Engineer: Let's set out the two chains before any residue is numbered. The target is ribosomal protein S18-alanine N-acetyltransferase from Anthocerotibacteraceae, possibly one domain of it: MSAILSYQPMTCADLEPVIQIEKVCFGEYWSRRVFEDEISQEGNRLWALWCGSQVVGYSGVWRVLEEAHLTTLAVSPLWRGQHLGELLLWLTLERCRREGAHWLTLEVRPSNQVALKLYLKYGMVEIGRRRRYYPDLEDALVLWRPELQGSACSALLVEREAKLRSVLAQRGFSLNRTEDWALSKALG
And the starting binder, a 66-residue minibinder: NREELERLVEEYQELKRELRRRAAEVSGDLSASEAAKAAFDELSEEEQARFLRVRSALYDFLRSSQ

Backbone model:
Amino acid sequence: MSAILSYQPMTCADLEPVIQIEKVCFGEYWSRRVFEDEISQEGNRLWALWCGSQVVGYSGVWRVLEEAHLTTLAVSPLWRGQHLGELLLWLTLERCRREGAHWLTLEVRPSNQVALKLYLKYGMVEIGRRRRYYPDLEDALVLWRPELQGSACSALLVEREAKLRSVLAQRGFSLNRTEDWALSKALG
Amino acid sequence: NREELERLVEEYQELKRELRRRAAEVSGDLSASEAAKAAFDELSEEEQARFLRVRSALYDFLRSSQ
């Protein structure tokens, strides 16, 4: 019998475990009020990944016309080492693609080599650097993933989905079907 | 304010449209990401700085409205 991983819009009921993850991962970079404001916005900006009743991780996306901006992505330390960071990125990209986004962009610390390598695997490219971007004055690398609607992106996501589902099944997990997601209307 | 956001969105969209046009002219044996990177790298330093500055202004504006 496998445990089901569910990917769905975040609600205020989710916030207590989300805030605990945020504290551990980022040291309160986003306050509870920021999460509440994001949840109140049109378009389901925040999504959470669940295993049963436990929050595994979350991601946030702003949508400006054809572009998605990944604002946050975190996995609970209790769930690390199980490919769930890659899964959450895959889920976020696939959702953005299905909602009609053509481009994705984000900022990442140069020191966060794990995340940077993961983003590059998914076809992101570095297009710039913002000096002293983070509270501790570390620069941010600006990454960009063009052509989400293109066949190369679709093929990458299909290939990675197959590998992720296989690895998850070996660990006793299954992911809910993408048809069960609540998706925003596509933007032109 | 809404007028400022609309201005930033319009300018950013114009910059992305031009970049997409240039990327379509890059060699067909590059991936979409490689073509976009190549097109961006071929912009002048002034154009690259403008692209990044407009993008930064847009997302900083949205971030400050939280």

Analyst: The binder is three helices. In the modelled complex, helix 1 lies over the target's L65, E67, W103 and W144. Helix 2 sits against G123 to I127 and the W144 to E147 stretch. Helix 3 runs along W62, H69, T105, E107 and R130. So the site mixes exposed tryptophans with acidic residues and an arginine. All substitutions are in the binder. Structures and shifts in binding alike are computed here, and nothing has been tested at the bench.

Engineer: I'll call the best design so far the incumbent; a variant replaces it only if it is predicted to bind better. Take L58->F with Y59->N, both on helix 3. What is the predicted outcome for complex formation?

Analyst: L58 makes only slight contact with the target's V64, while Y59 packs on W62, H69 and T105 and hydrogen-bonds to E67. Complex formation is predicted to be disfavoured, so the incumbent stays. The variant has no reliable modelled pose, so its new contacts are unknown. A likely reason is that asparagine is too small and polar to replace tyrosine's packing.

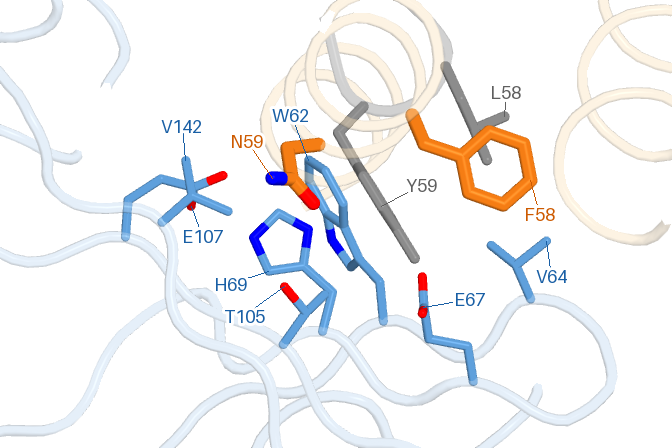
Y59->N and L58->F laid onto the earlier design's pose, with old side chains gray, new ones orange and target residues, including W62, H69 and T105, blue. These views use one predicted model apiece and draw its polar contacts as dashes; the text goes by what most predictions agree on, which may be fewer bonds.

Engineer: What is the net effect on binding of V9->Y on helix 1 plus D60->Y on helix 3?

Analyst: V9 packs on the target's L65, and D60 forms a salt bridge with R130. A net loss in binding is predicted, and neither substitution is kept. Again the model gives no dependable pose. Tyrosine carries no negative charge, so the salt bridge to R130 cannot survive, which may be part of the cost.

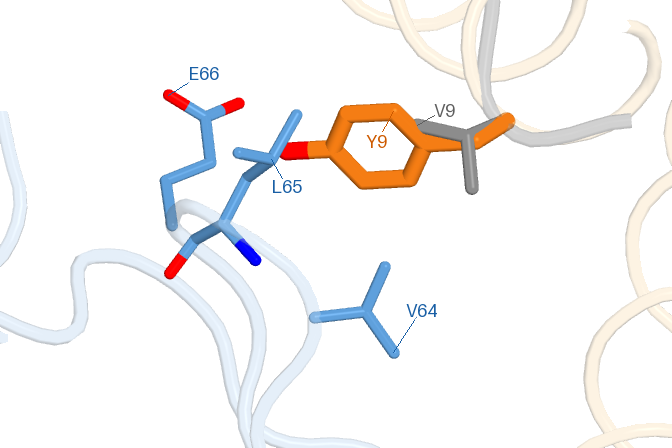
V9->Y laid onto the earlier design's pose, near target residues V64, L65 and E66.

Engineer: Is the variant with F40->I on helix 2 and L52->G on helix 3 a poorer binder than the incumbent?

Analyst: F40 packs on the target's I127, and L52 packs on I127 and G128. Yes, it is predicted to be poorer, and the incumbent stands. No trustworthy pose shows what replaces those contacts. Glycine has no side chain to pack with, so lost hydrophobic contact is a plausible cause.

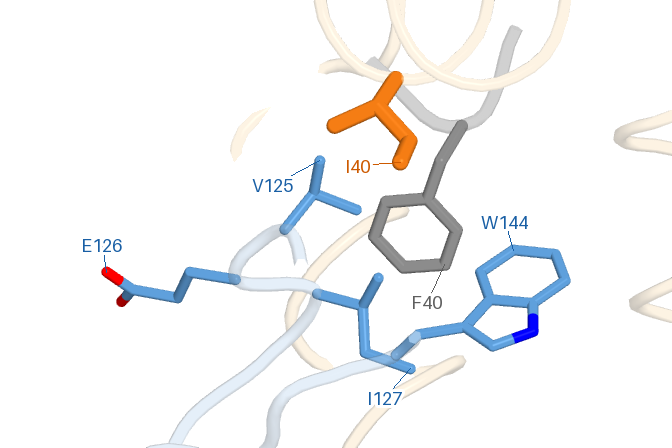
F40->I beside target residues V125, E126, I127 and W144.

Engineer: Now S33->M on helix 2 with R63->W on helix 3. Predict the outcome.

Analyst: S33 hydrogen-bonds to the backbone of the target's G123 and packs on P146. R63 packs on W62 and hydrogen-bonds to Y133. Complex formation is predicted to be disfavoured, so both residues revert. The pose is too uncertain to read. Methionine cannot make serine's side-chain hydrogen bond, which may contribute.

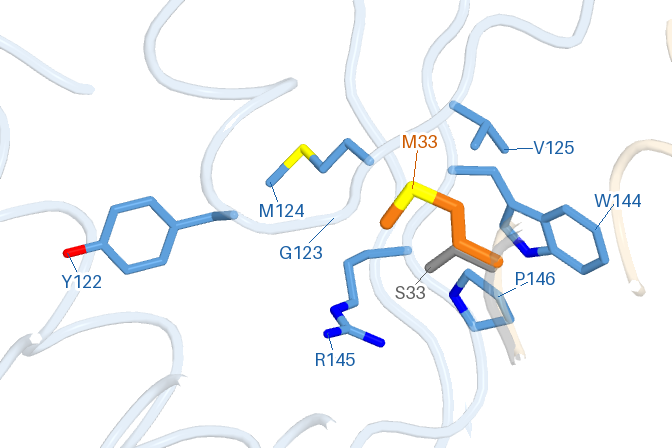
S33->M laid onto the earlier design's pose, near target residues G123, V125, W144 and P146.

Engineer: What is the net effect of L52->I and R55->Y, both on helix 3?

Analyst: L52 packs on the target's I127 and G128. R55 packs on T105 and V142, hydrogen-bonds to T105 and forms a salt bridge with E107. A large net gain in binding is predicted, so both substitutions are carried forward. Y55 now packs on T105, E107, R130 and V142 and hydrogen-bonds to E107, while I52 keeps only G128. Tyrosine probably suits this spot because it offers an aromatic face as well as a polar group, though the pair was not separated.

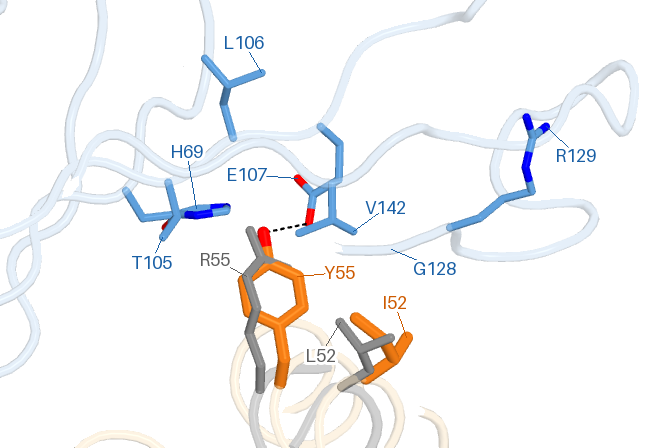
R55->Y and L52->I beside target residues T105, E107, G128 and V142.

Engineer: With I52 and Y55 in the incumbent, is L19->D on helix 1 plus L62->V on helix 3 a poorer binder?

Analyst: L19 packs on the target's W144, and L62 on W62. Yes, it is predicted to be much poorer, and the incumbent is unchanged. No pose is reliable enough to describe. Putting a charged aspartate where leucine met a tryptophan is the likelier problem, since valine at least stays hydrophobic.

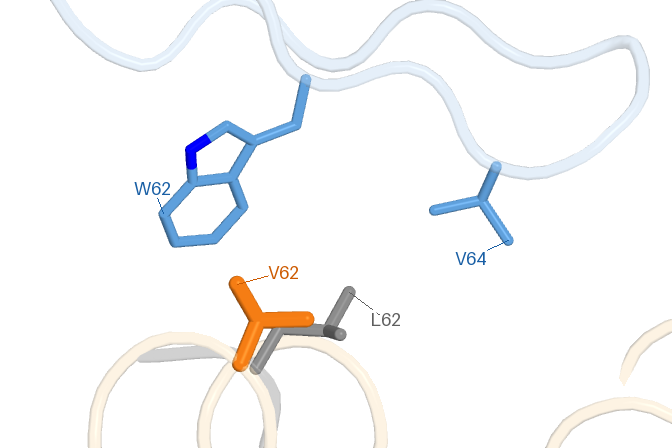
L62->V laid onto the earlier design's pose, near target residues W62 and V64.

Engineer: Predict the outcome of V9->A on helix 1 with K37->E on helix 2.

Analyst: V9 packs on the target's V64 and L65. K37 packs on V125 and hydrogen-bonds to the backbone of E126. Complex formation is predicted to be disfavoured, so neither is kept. A9 is left with faint contact, and E37 still packs on V125 but loses the hydrogen bond. The smaller alanine and an acid placed near the target's E126 could both hurt.

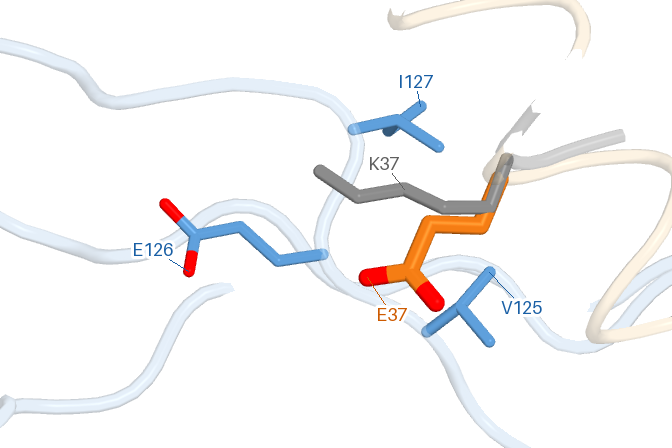
K37->E beside target residues V125, E126 and I127.

Engineer: What is the net effect of Y55->A and Y59->I on helix 3?

Analyst: Y55 has the contacts described above. Y59 packs on the target's W62, V64 and H69 and hydrogen-bonds to E67. A large net loss in binding is predicted, and both tyrosines remain. The variant's pose cannot be trusted. Neither alanine nor isoleucine has an aromatic ring or a side-chain hydrogen bond to offer, which fits the result.

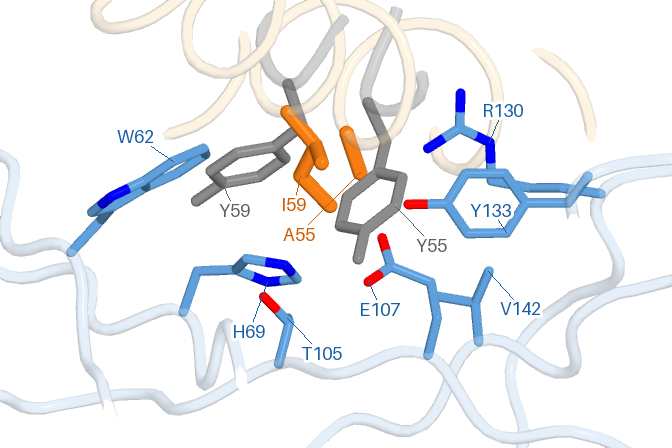
Y59->I and Y55->A beside target residues W62, H69, E107 and R130.

Engineer: Is K16->R on helix 1 with L58->Q on helix 3 a poorer binder than the incumbent?

Analyst: K16 forms salt bridges with the target's E66 and E67 and packs on W103; L58 has slight contact with V64. Yes, it is predicted to be poorer, and the incumbent stays. R16 keeps its salt bridge to E67 and its packing on W103 but loses E66, while Q58 still only grazes V64. Since the positive charge is retained, these contacts explain the drop only in part.

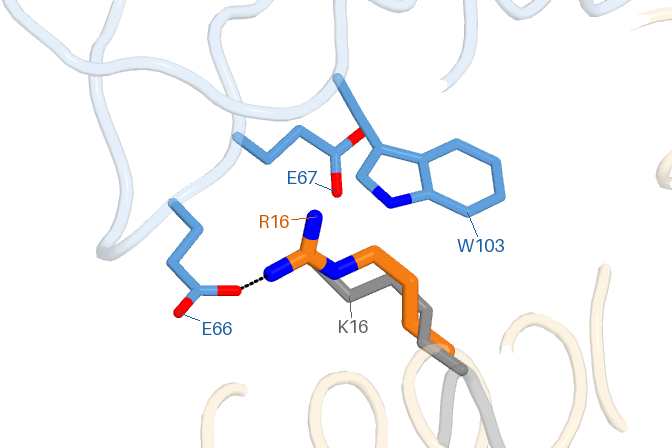
K16->R beside target residues E66, E67 and W103.

Engineer: Predict the outcome of Y12->E on helix 1 and L62->I on helix 3.

Analyst: Y12 packs on and hydrogen-bonds to the target's E67; L62 packs on W62. Complex formation is predicted to be unaffected, so the incumbent is retained. E12 puts a negative charge close to E67, while I62 still packs on W62. That repulsion may be offset by a new salt bridge between the binder's R20 and the target's E147.

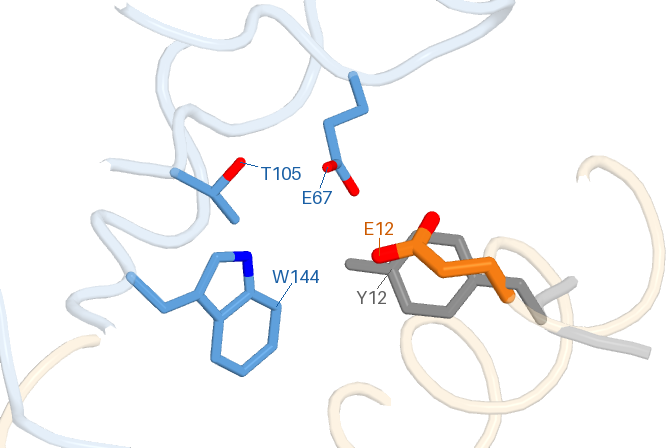
Y12->E beside target residues E67, T105 and W144.

Engineer: What is the net effect of R20->T on helix 1 with F51->H on helix 3?

Analyst: R20 forms a salt bridge with the target's E66 and packs on W103, and F51 packs on W144. No net effect on binding is predicted, and neither is adopted. T20 has only weak contact with W103 and W144, and H51 has no lasting contact. The binder's R17 picks up a salt bridge with E66, which may make up for the lost charge pairing.

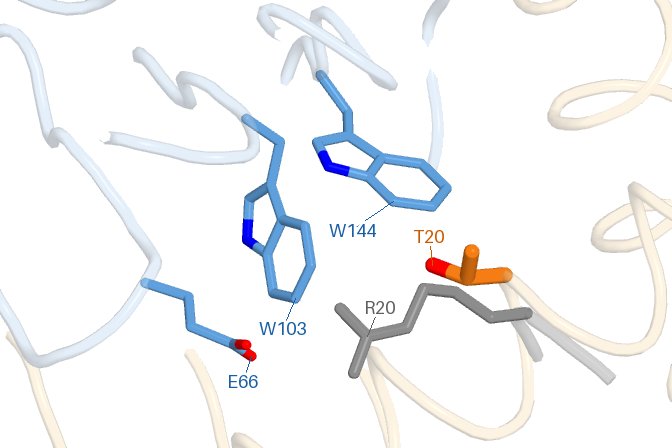
R20->T beside target residues E66, W103 and W144.

Engineer: Is Y55->Q with R63->A, both on helix 3, a poorer binder?

Analyst: Y55 packs on the target's T105, E107, R130 and V142 and hydrogen-bonds to E107. R63 packs on W62, hydrogen-bonds to H69 and Y133, and forms a salt bridge with E107, despite lying near the like-charged R130. Yes, it is predicted to be far poorer, so both originals stay. Q55 is reduced to faint contacts, and A63 keeps only W62. Glutamine is polar but has no aromatic ring, which probably matters here.

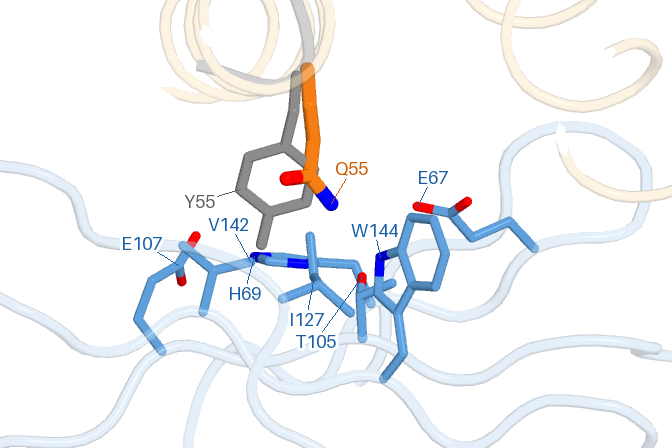
Y55->Q beside target residues T105, E107, V142 and W144.

Engineer: Predict the outcome of A36->L on helix 2 with S56->G on helix 3.

Analyst: A36 lightly contacts the target's I127 and P146. S56 packs on and hydrogen-bonds to R130. Complex formation is predicted to be favoured, a plain improvement, so both substitutions join the incumbent. L36 packs on W103, I127, W144 and P146, whereas G56 scarcely meets R130. The larger hydrophobic side chain plausibly accounts for the gain, although the substitutions were only tried together.

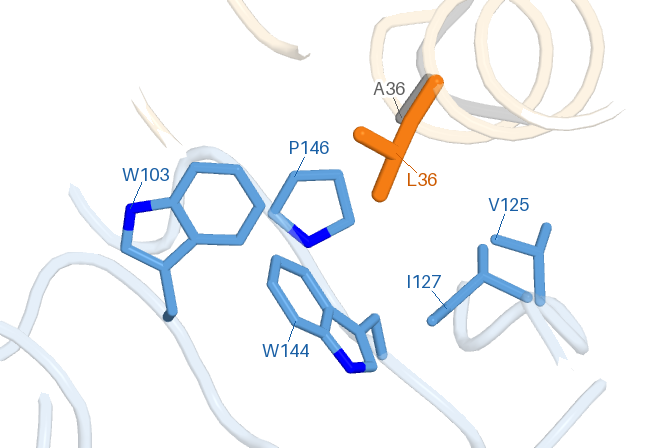
A36->L beside target residues W103, I127, W144 and P146.

Engineer: With L36 and G56 now included, what is the net effect of L58->Y and D60->Y on helix 3?

Analyst: L58 makes slight contact with the target's V64, and D60 holds its salt bridge with R130. A large net loss in binding is predicted, and the incumbent stands. Y58 gains nothing on V64, and Y60 finds no stable partner. Losing the negative charge opposite R130 is the simplest explanation.

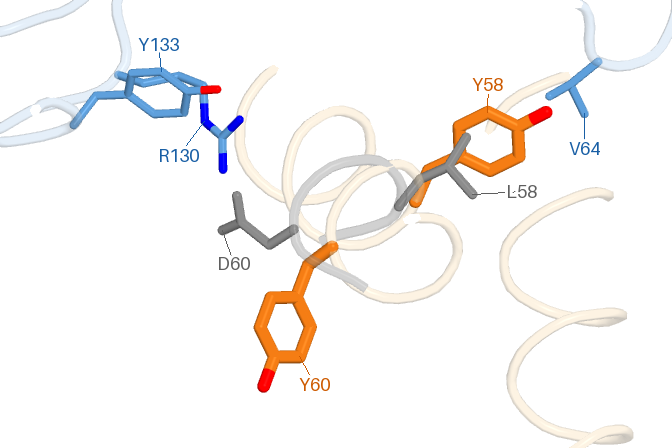
D60->Y and L58->Y beside target residues V64, R130 and Y133.

Engineer: Is K16->V on helix 1 plus F40->H on helix 2 a poorer binder?

Analyst: K16 forms salt bridges with the target's E66 and E67 and packs on W144; F40 packs on I127 and G128. No, it is predicted to be an equivalent binder, so the incumbent is kept. V16 packs on W103 and W144, and H40 packs on I127 and hydrogen-bonds to its backbone. Hydrophobic contact with the tryptophans may compensate for the lost charge pairs.

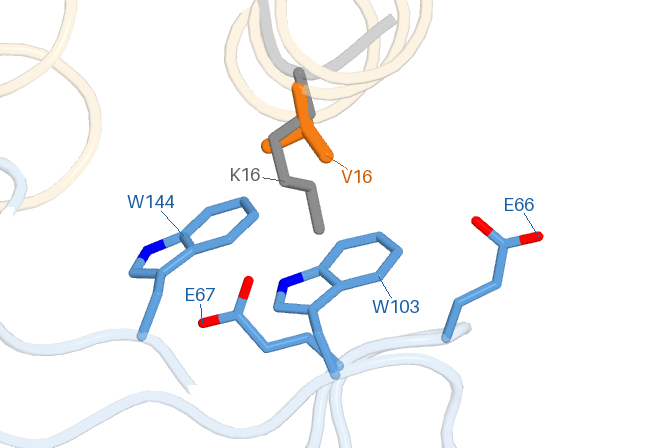
K16->V beside target residues E66, E67, W103 and W144.

Engineer: Predict the outcome of K16->R on helix 1 with R63->Q on helix 3.

Analyst: K16 has the contacts just given. R63 packs on the target's W62, hydrogen-bonds to H69 and Y133, and pairs with E107. Complex formation is predicted to be disfavoured, and neither is kept. R16 packs on E67 and W103 and retains the E67 salt bridge, but Q63 keeps only its packing on W62. Neutral glutamine cannot form a salt bridge with E107, a likely contributor.

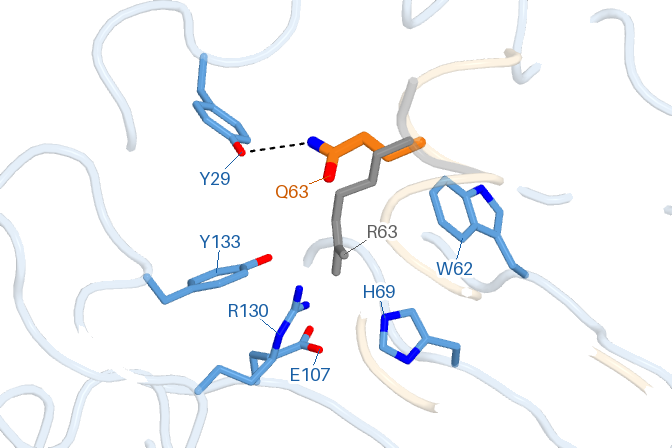
R63->Q beside target residues W62, H69, E107 and Y133.

Engineer: What is the net effect of Q13->E on helix 1 and F51->N on helix 3?

Analyst: Q13 packs on the target's L65 and hydrogen-bonds to E66; F51 packs on W144. No net effect on binding is predicted, so the incumbent remains. E13 still packs on L65 but loses E66, and N51 has faint contact with W144. The binder's L19 and Y55 both gain packing on W144, which may balance the losses.

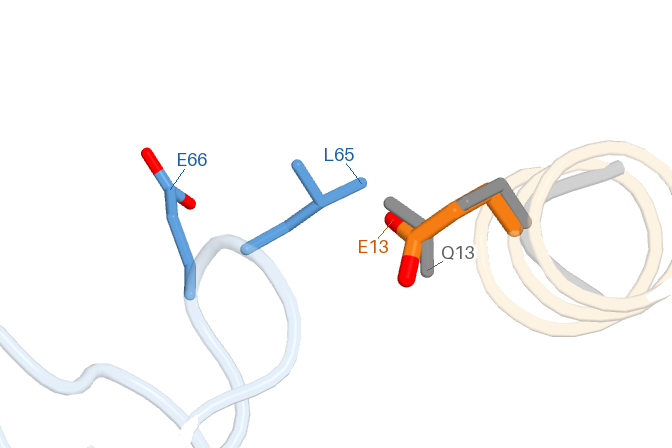
Q13->E beside target residues L65 and E66.

Engineer: Which design stands as the overall best, and what does it carry?

Analyst: It is the starting binder with A36->L, L52->I, R55->Y and S56->G, predicted to bind far better than the start: NREELERLVEEYQELKRELRRRAAEVSGDLSASEALKAAFDELSEEEQARFIRVYGALYDFLRSSQ

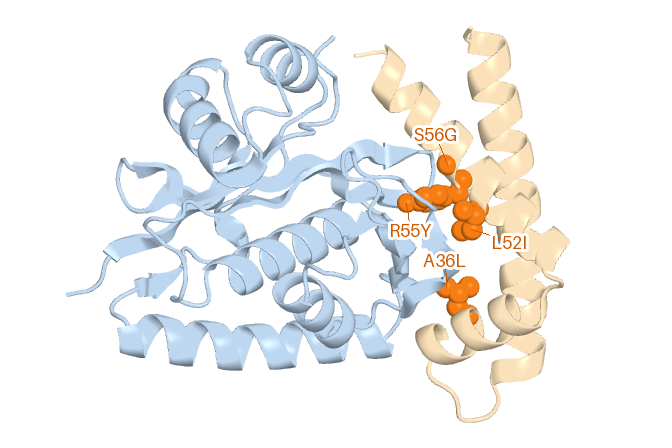
The whole complex, target pale blue and binder pale orange, with the side chains that differ from the start as orange spheres.

Engineer: So what does this target want from a binder?

Analyst: The predictions favor an aromatic, hydrogen-bonding residue at 55 and 59 on helix 3. Tyrosine at 55 meets E107, R130 and V142; at 59 it meets W62, H69 and E67. Every replacement of either tyrosine came with a predicted loss, though always alongside another substitution.

Nearby, keep an acid at 60 for R130, since tyrosine there fell short in two different pairings. Keep arginine at 63, where tryptophan, alanine and glutamine all sat in weaker variants. On helix 2, a bulky hydrophobic at 36 suits the patch formed by W103, I127, W144 and P146. Keeping serine at 33 and lysine at 37 is also favored, on thinner evidence.

Helix 1 is more forgiving around E66 and E67. Changes at 12, 13 and 20 were neutral in their pairings, as was valine at 16, yet arginine at 16 appeared in two weaker variants, so charge alone does not decide that position. Position 51 also looks tolerant.

What to avoid is a charge at 19 against W144, glycine at 52, and trading away the tyrosines at 55 and 59. Because substitutions always came in pairs, each of these lessons is a lead to test singly.